Researcher: Which surface does this nanobody cover on the glutamate mutase sigma subunit from Alphaproteobacteria? Both chains are numbered sequentially, without antibody numbering.

Target: MVDNAALPRATGAAINKTLITGVIGSDTHIVGNRILSIALENAGFKVIALGALTPAADFIKAAIETAADAILVSSLYGLGELDCRGFREQCIEAGLDDILLYVGGNLVVGKRSWEETERTFLGMGFDRAFPPGTRTDAVIDALNCDFTTRSALVSST

Starting nanobody: QVQLQESGGGLVQAGGSLRLSCAASGTILRGLVMGWYRQAPGKQREWVAGILSKGSAGYADFVKGRFTISRDNAKNTVFLQMNSLKPEDTAVYYCNRVGINYDGSGFPWGKGTQVTVSS

In silico complex, binder last:
């Protein structure tokens, strides 16, 4: 048995958090994103899964309509850098300041190192970038840490 | 390429005040959680304060009530107002985005700005 849903459901960080997932741009590869969405739901998050072929504006519209706490972008076809350019700026223009933004998948172009690729996406305003093969539990752990950090800053007086 | 430039440090007597600035190029700070860190000689860099894009802020216990973090998103700048300074506040001060467990590893570190508080 690989599913121990009782442990994630017993922790409090995921409670009442809404996540938007999807595969950005013209990318039709959906299986990994669907697996991620299921794992996030099993961890106790409310997930709005947009599926494949999702333009940046649709992520943002969904985040507004659902009052989402984070947007998780998948890019598997090699166009992630182009498709994600300007994403944080669009979030800001829509009033989604401080929304968590994650990106993952086949992000490396050509012979670039992961370190160079990560810097590029962080410089675009993503909070985290994940290399290919990142386990879903690592993404869940990152979300819990980032939500905890954000809650501590909001509650300080 | 993201570059962070800290300024506003200097030598000040205990009880004095300084205002630090952090200017960024190569990124837009609005929308990001930003923080100040400090490193005294022979010690690890430690988190001092953090601020959300919309202005909610948190502070390490050793600076609560004395330091105020703020931001001007239009100027792409973050500030640290430091009042009631103590010799123990002597350190190089750095800005960065706030990451996992308050780790400031999101952007390349700048050179920092030296704050020296004499007794």
């Amino acid at each position: 048995m690989v599913d121990n849903a009782a442990l994630p459901r017993a922790t409090g960080a995921a409670i009442n958090k809404t996540l938007i997932t999807g595969v950005i741009g013209s990318d039709t590869h959906i299986v990994g994103n669907r697996i991620l969405s299921i794992a996030l739901e099993n961890a106790g998050f409310k997930v709005i899964a947009l599926g494949a072929l999702t333009p940046a504006a649709d992520f943002i519209k969904a985040a507004i309509e659902t009052a989402a706490d984070a947007i998780l972008v998948s890019s598997l076809y090699g166009l992630g850098e182009l498709d994600c350019r300007g994403f944080r700026e669009q979030c800001i223009e829509a009033g989604l300041d401080d929304i968590l933004l994650y990106v993952g998948g086949n992000l490396v172009v050509g012979k670039r190192s992961w370190e160079e690729t990560e810097r590029t996406f962080l410089g675009m305003g993503f909070d985290r970038a994940f290399p290919p093969g990142t386990r879903t539990d690592a993404v869940i752990d990152a979300l819990n840490c980032d939500f905890t950090t954000r809650s501590a800053l909001v509650s300080s007086t | 390429q993201v570059q962070l430039q800290e300024s506003g440090g200097g030598l000040v007597q205990a009880g004095g005040s300084l205002r630090l600035s952090c200017a960024a190029s190569g990124t837009i700070l609005r929308g990001l959680v930003m923080g100040w860190y400090r490193q005294a000689p022979g010690k690890q860099r430690e988190w001092v304060a953090g601020i959300l894009s919309k202005g909610s802020a948190g502070y390490a216990d050793f600076v609560k009530g004395r330091f105020t973090i703020s931001r001007d998103n239009a100027k792409n700048t973050v500030f640290l107002q430091m009042n009631s300074l103590k010799p123990e506040d002597t350190a190089v001060y750095y800005c960065n985005r706030v990451g996992i467990n308050y780790d400031g590893s999101g952007f390349p570190w700048g050179k920092g700005t030296q704050v020296t508080v004499s007794s």

Modeller: It covers helices and neighbouring loops, where the target's acidic Asp97, Asp98 and Asp127 lie alongside nonpolar Ile92, Leu122 and Leu153. All structures and binding effects here are computed, not measured, and may be mistaken. Each candidate is compared with the reference, the best design so far.

Researcher: If we swap in p.Ser53Asp in CDR2, does the binder hold on any differently?

Modeller: Yes, its predicted hold is far weaker. Ser53 makes a backbone hydrogen bond to the target's Asp98, whereas the candidate has no reliable placement. Nearby Asp97 and Asp98 probably repel the added negative charge.

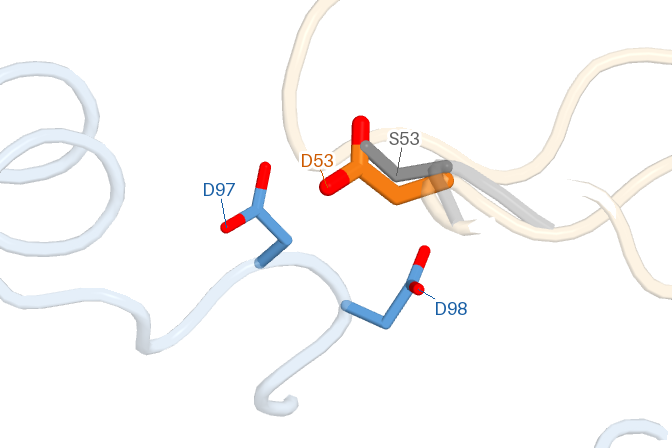
p.Ser53Asp overlaid on the earlier pose near Asp97 and Asp98, with the old side chain gray, the new one orange and target residues blue. In every panel, a dashed line is a polar contact in that particular model; the text counts only contacts that most of the models share.

Researcher: If p.Lys54Ser were the only difference, would binding remain the same?

Modeller: No, it is predicted to decrease. Lys54 in CDR2 lies against the target's Asp97 and hydrogen-bonds with Gly95 and Asp98, while serine only grazes Asp98. A long, positive side chain seems to suit this acidic loop.

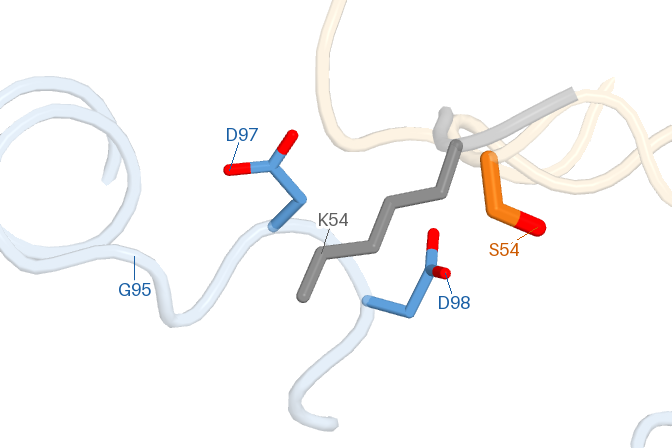
p.Lys54Ser beside the target's Gly95, Asp97 and Asp98.

Researcher: Is p.Ser105Gly in CDR3 likely to make the binder stickier?

Modeller: Yes, it is predicted to be stickier, and becomes the reference. Neither residue touches the target steadily, so contacts don't explain the gain. Glycine may let the loop bend more comfortably.

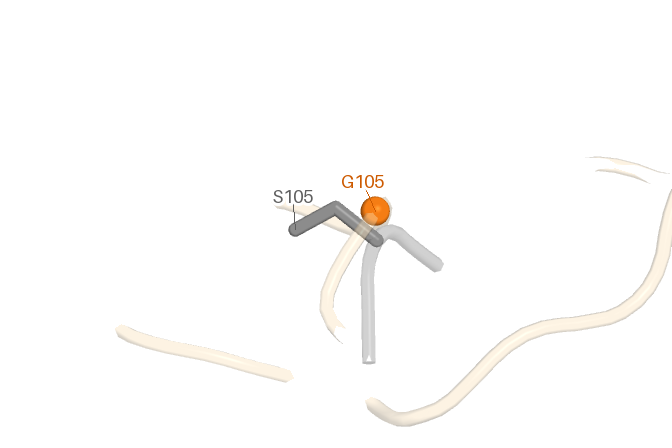
p.Ser105Gly, with no target residue close enough to draw.

Researcher: Does p.Val33Glu in CDR1 change the hold?

Modeller: Yes, the modelled hold is much poorer. Val33 rests against the target's Arg150, and with glutamate the complex becomes uncertain. Although arginine offers an opposite charge, the spot may favor nonpolar contact with its stem.

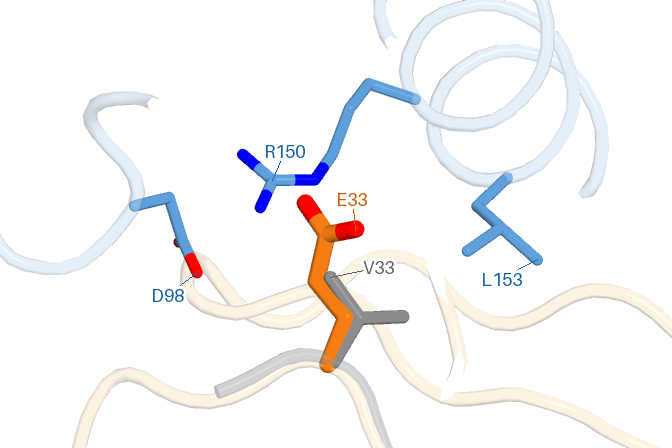
p.Val33Glu overlaid on the earlier pose near the target's Asp98, Arg150 and Leu153.

Researcher: Would binding stay the same with p.Arg97His in CDR3?

Modeller: No, predicted binding falls steeply. The binder's Arg97 forms a salt bridge with the target's Asp127 and a hydrogen bond to the Phe126 backbone. Histidine merely leans on Asp127, probably too short and too weakly charged to substitute.

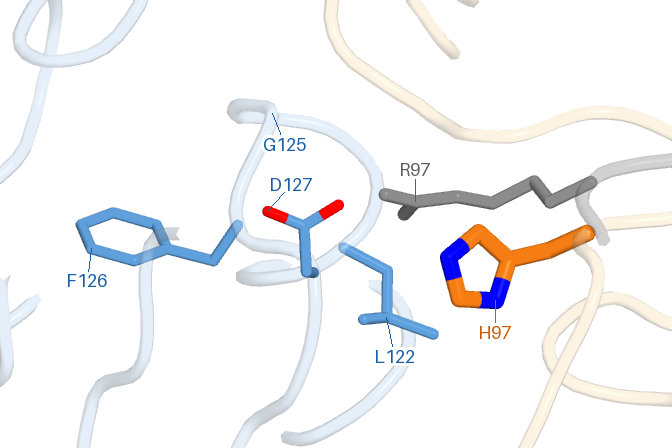
p.Arg97His among the target's Leu122, Gly125, Phe126 and Asp127.

Researcher: Is p.Ser53Lys likely to be stickier?

Modeller: No, it is expected to be far less sticky. Serine's backbone bond to the target's Asp98 gives way to an unresolved binding position. Since both charges fare badly here, size may matter more than charge.

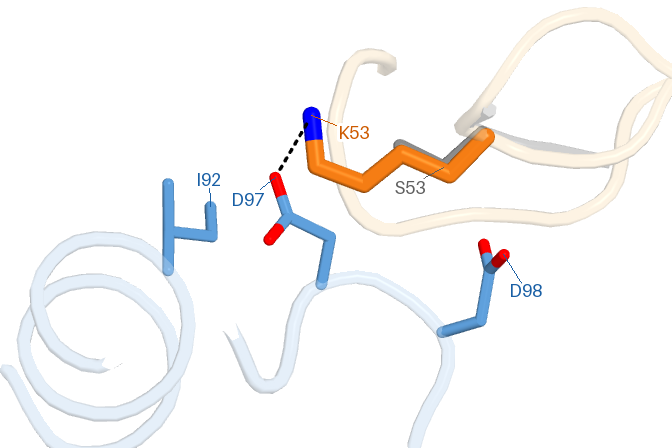
p.Ser53Lys near the target's Ile92, Asp97 and Asp98.

Researcher: With p.Tyr102Phe in CDR3, does it hold on differently?

Modeller: Not really; the prediction is about the same, and the reference stays. Tyr102 touches the target's Leu7, Pro8 and Thr149 and hydrogen-bonds to the Pro8 backbone. Phenylalanine keeps Thr149 and adds Ala152, suggesting the hydroxyl is dispensable in this pose.

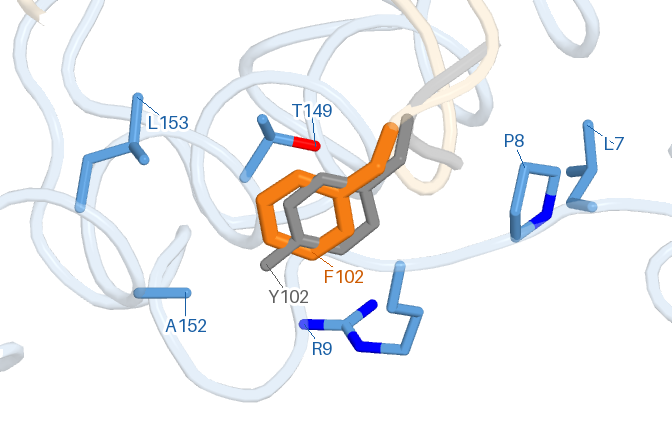
p.Tyr102Phe near the target's Leu7, Pro8, Thr149 and Ala152.

Researcher: If p.Gly31Trp in CDR1 were the only difference, would binding be unchanged?

Modeller: No, predicted binding rises greatly, making this the reference. Glycine offers only a backbone bond to the target's Arg88. Tryptophan lies against Arg88 and Met124 and hydrogen-bonds to Glu89, so its broad ring probably fills unused space. The pose also shifts: the binder's Arg30 moves its salt bridge from the target's Asp97 to Glu89, and Lys54 pairs with Asp97.

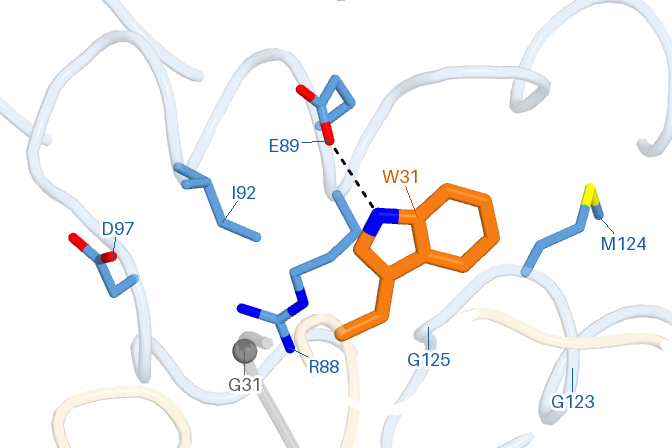
p.Gly31Trp near the target's Arg88, Glu89 and Met124.

Researcher: Is p.Gly106Asn in CDR3 likely to add stickiness?

Modeller: No, it is likely less sticky in the prediction. Glycine brushes the target's Arg119 and Leu122, asparagine only Arg119. That small difference explains little; the loop may need glycine's flexibility.

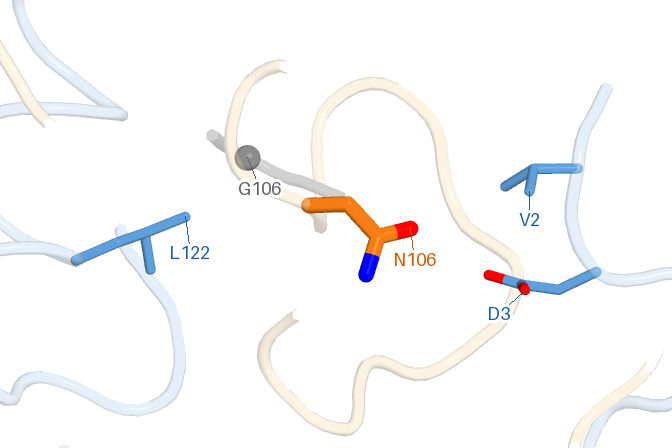
p.Gly106Asn near the target's Val2, Asp3 and Leu122.

Researcher: If we swap in p.Gly50Glu in CDR2, does the hold change?

Modeller: Yes, the predicted hold weakens sharply. Gly50 just reaches the target's Leu153, and the glutamate candidate has no dependable pose. A larger, charged group probably fits poorly against that leucine.

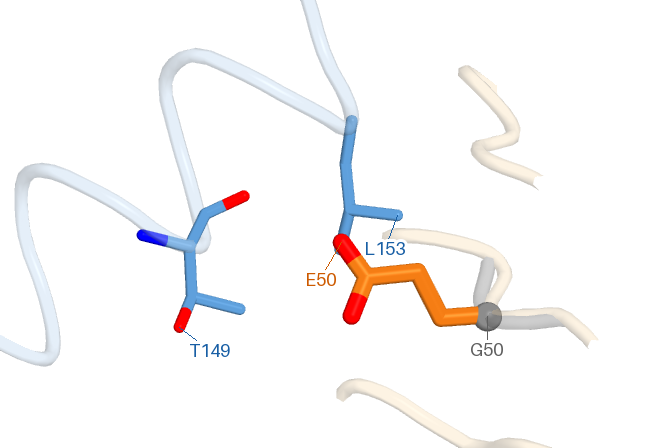
p.Gly50Glu overlaid on the earlier pose near the target's Thr149 and Leu153.

Researcher: Would p.Leu52Ile in CDR2 leave binding the same?

Modeller: No, computed binding drops a long way. Both residues touch the target's Asp98 and Leu153, so their own contacts don't explain it. The binder's Lys54 loses its salt bridge to Asp97, perhaps because branching near the backbone disturbs the loop.

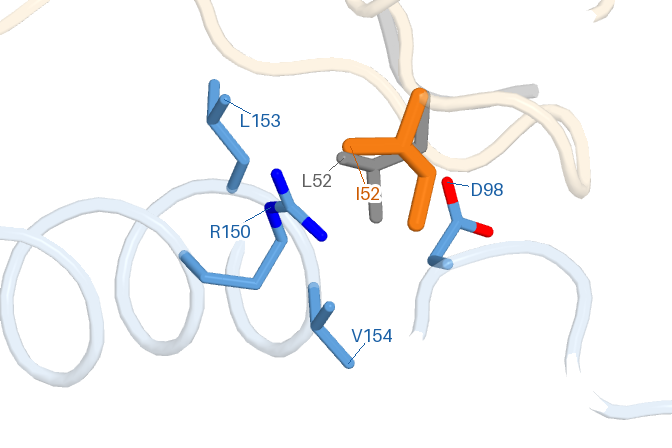
p.Leu52Ile near the target's Asp98, Arg150, Leu153 and Val154.

Researcher: Is p.Pro108Ser in CDR3 likely to stick better?

Modeller: No, it is predicted to stick far less well. Proline sits against the target's Arg119, while serine makes no lasting contact, and the binder's Arg30 loses its bridge to Glu89. The ring may both supply surface and brace the loop.

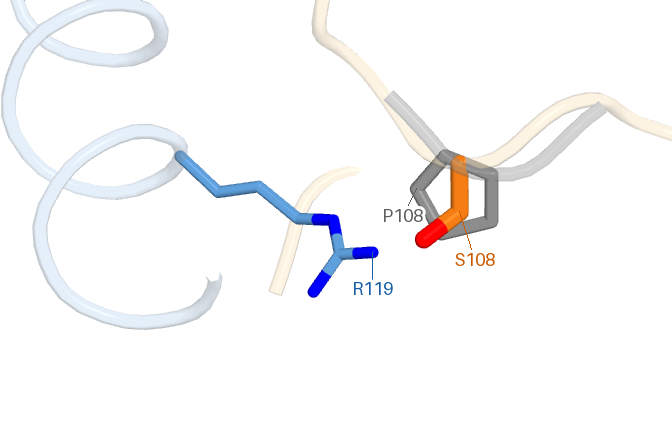
p.Pro108Ser beside the target's Arg119.

Researcher: Does the binder hold on differently with p.Gly99Val in CDR3?

Modeller: Yes, it is predicted to hold better, and becomes the reference. Glycine has no steady contact, whereas valine lightly meets the target's Asn4, Arg128 and Asp146. The framework also engages the target's N-terminal tail, Tyr37 touching Val2 while Arg45 and Trp47 form backbone hydrogen bonds with Asp3. The benefit may therefore be partly indirect.

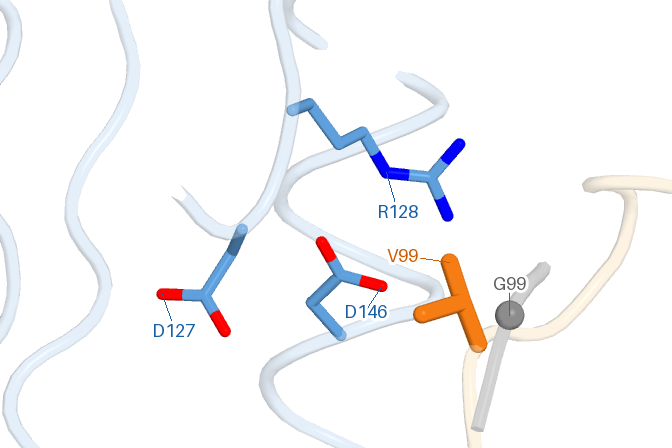
p.Gly99Val near the target's Asp127, Arg128 and Asp146.

Researcher: With p.Trp31Gly as the only difference, would binding remain the same?

Modeller: No, it decreases in the prediction. The ring's contacts with the target's Arg88, Glu89, Gly123 and Met124 give way to a backbone bond to Arg88. Some earlier contacts return, but apparently don't compensate, so tryptophan still helps with Val99 present.

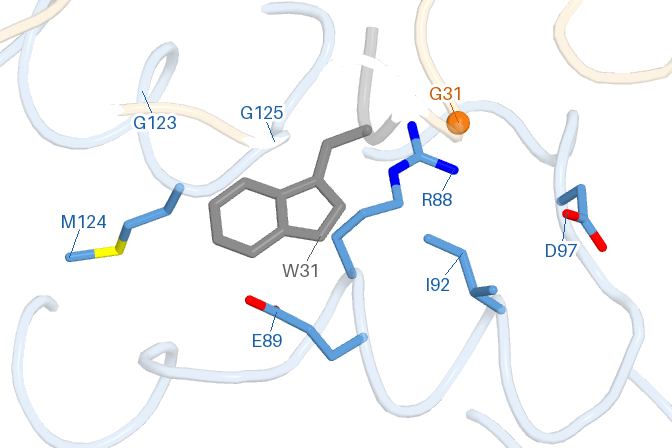
p.Trp31Gly near the target's Arg88, Glu89, Gly123 and Met124.

Researcher: Is p.Ile100Tyr in CDR3 likely to make it stickier?

Modeller: No, expect it to be much less sticky. Ile100 touches the target's Leu7 and Cys145 and makes a backbone hydrogen bond to Arg128. Tyrosine keeps the nonpolar contacts and adds Thr149, but loses that bond. The binder's Thr27 and Trp31 also leave Gly123, suggesting the bulk displaces the interface.

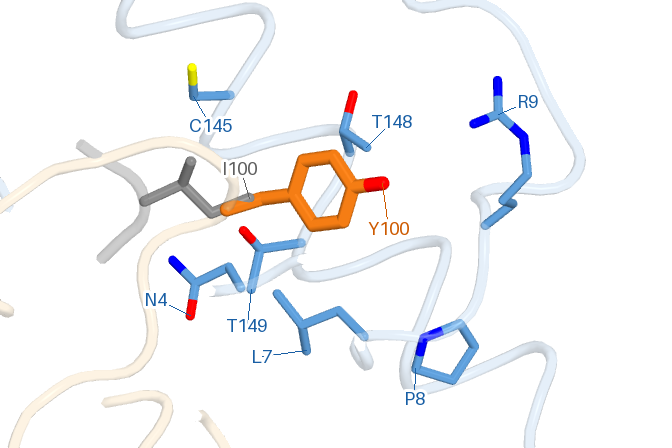
p.Ile100Tyr near the target's Leu7, Cys145 and Thr149.

Researcher: If we swap in p.Ser56Pro in CDR2, is the hold any different?

Modeller: Yes, the modelled hold is far worse. Ser56 hydrogen-bonds to the target's Thr157 and the Leu153 backbone, while the proline candidate cannot be placed with confidence. Proline has neither a hydroxyl nor a backbone NH to donate, and may distort the turn.

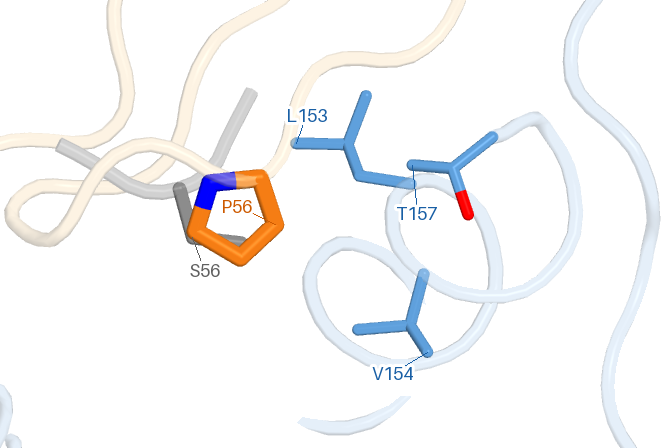
p.Ser56Pro near the target's Leu153, Val154 and Thr157.

Researcher: Would binding remain the same with p.Lys54Ser on the current reference?

Modeller: No, the predicted decrease is large this time. Serine keeps the backbone bond to the target's Asp98 and adds another hydrogen bond there, but gives up lysine's contact with Asp97. Both backgrounds suggest that lysine's reach or charge matters.

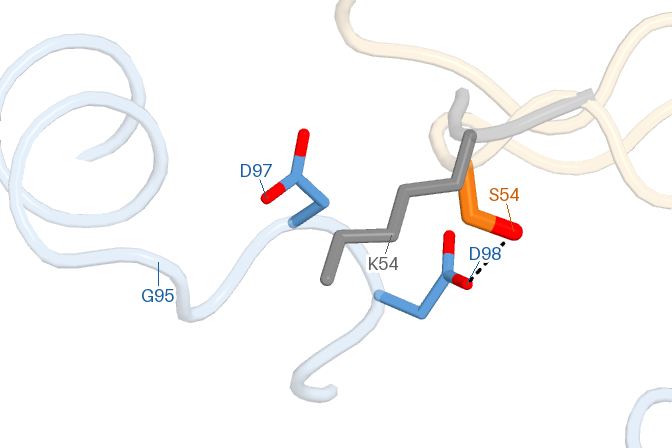
p.Lys54Ser on the current reference, near the target's Gly95, Asp97 and Asp98.

Researcher: Which design is best overall?

Modeller: The one carrying p.Gly31Trp/p.Gly99Val/p.Ser105Gly, predicted to bind far better than the start, with a confidently modelled interface.

Its sequence: QVQLQESGGGLVQAGGSLRLSCAASGTILRWLVMGWYRQAPGKQREWVAGILSKGSAGYADFVKGRFTISRDNAKNTVFLQMNSLKPEDTAVYYCNRVVINYDGGGFPWGKGTQVTVSS

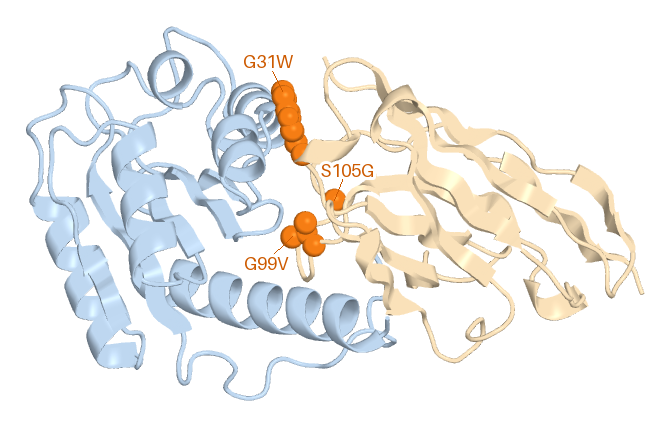
The final complex, target pale blue and binder pale orange, with side chains that differ from the start as orange spheres.

Researcher: What does this target want from a binder?

Modeller: In CDR1, the predictions favor tryptophan at position 31 against the target's Arg88, Glu89 and Met124. In CDR2, they favor Leu52 against Leu153, a small Ser53 and a long, positive Lys54 beside Asp97 and Asp98, and a hydrogen-bonding Ser56 near Thr157.

In CDR3, they favor Arg97 toward Asp127, Val99, a compact nonpolar Ile100 against Leu7 and Cys145, glycines at 105 and 106, and Pro108 against Arg119. Position 102 accepts either tyrosine or phenylalanine, though that comparison precedes the pose shift.

They argue against glutamate at binder positions 33 and 50, either charge at 53, isoleucine at 52, proline at 56 and a bulky ring at 100, and against shortening the basic side chains at 54 and 97.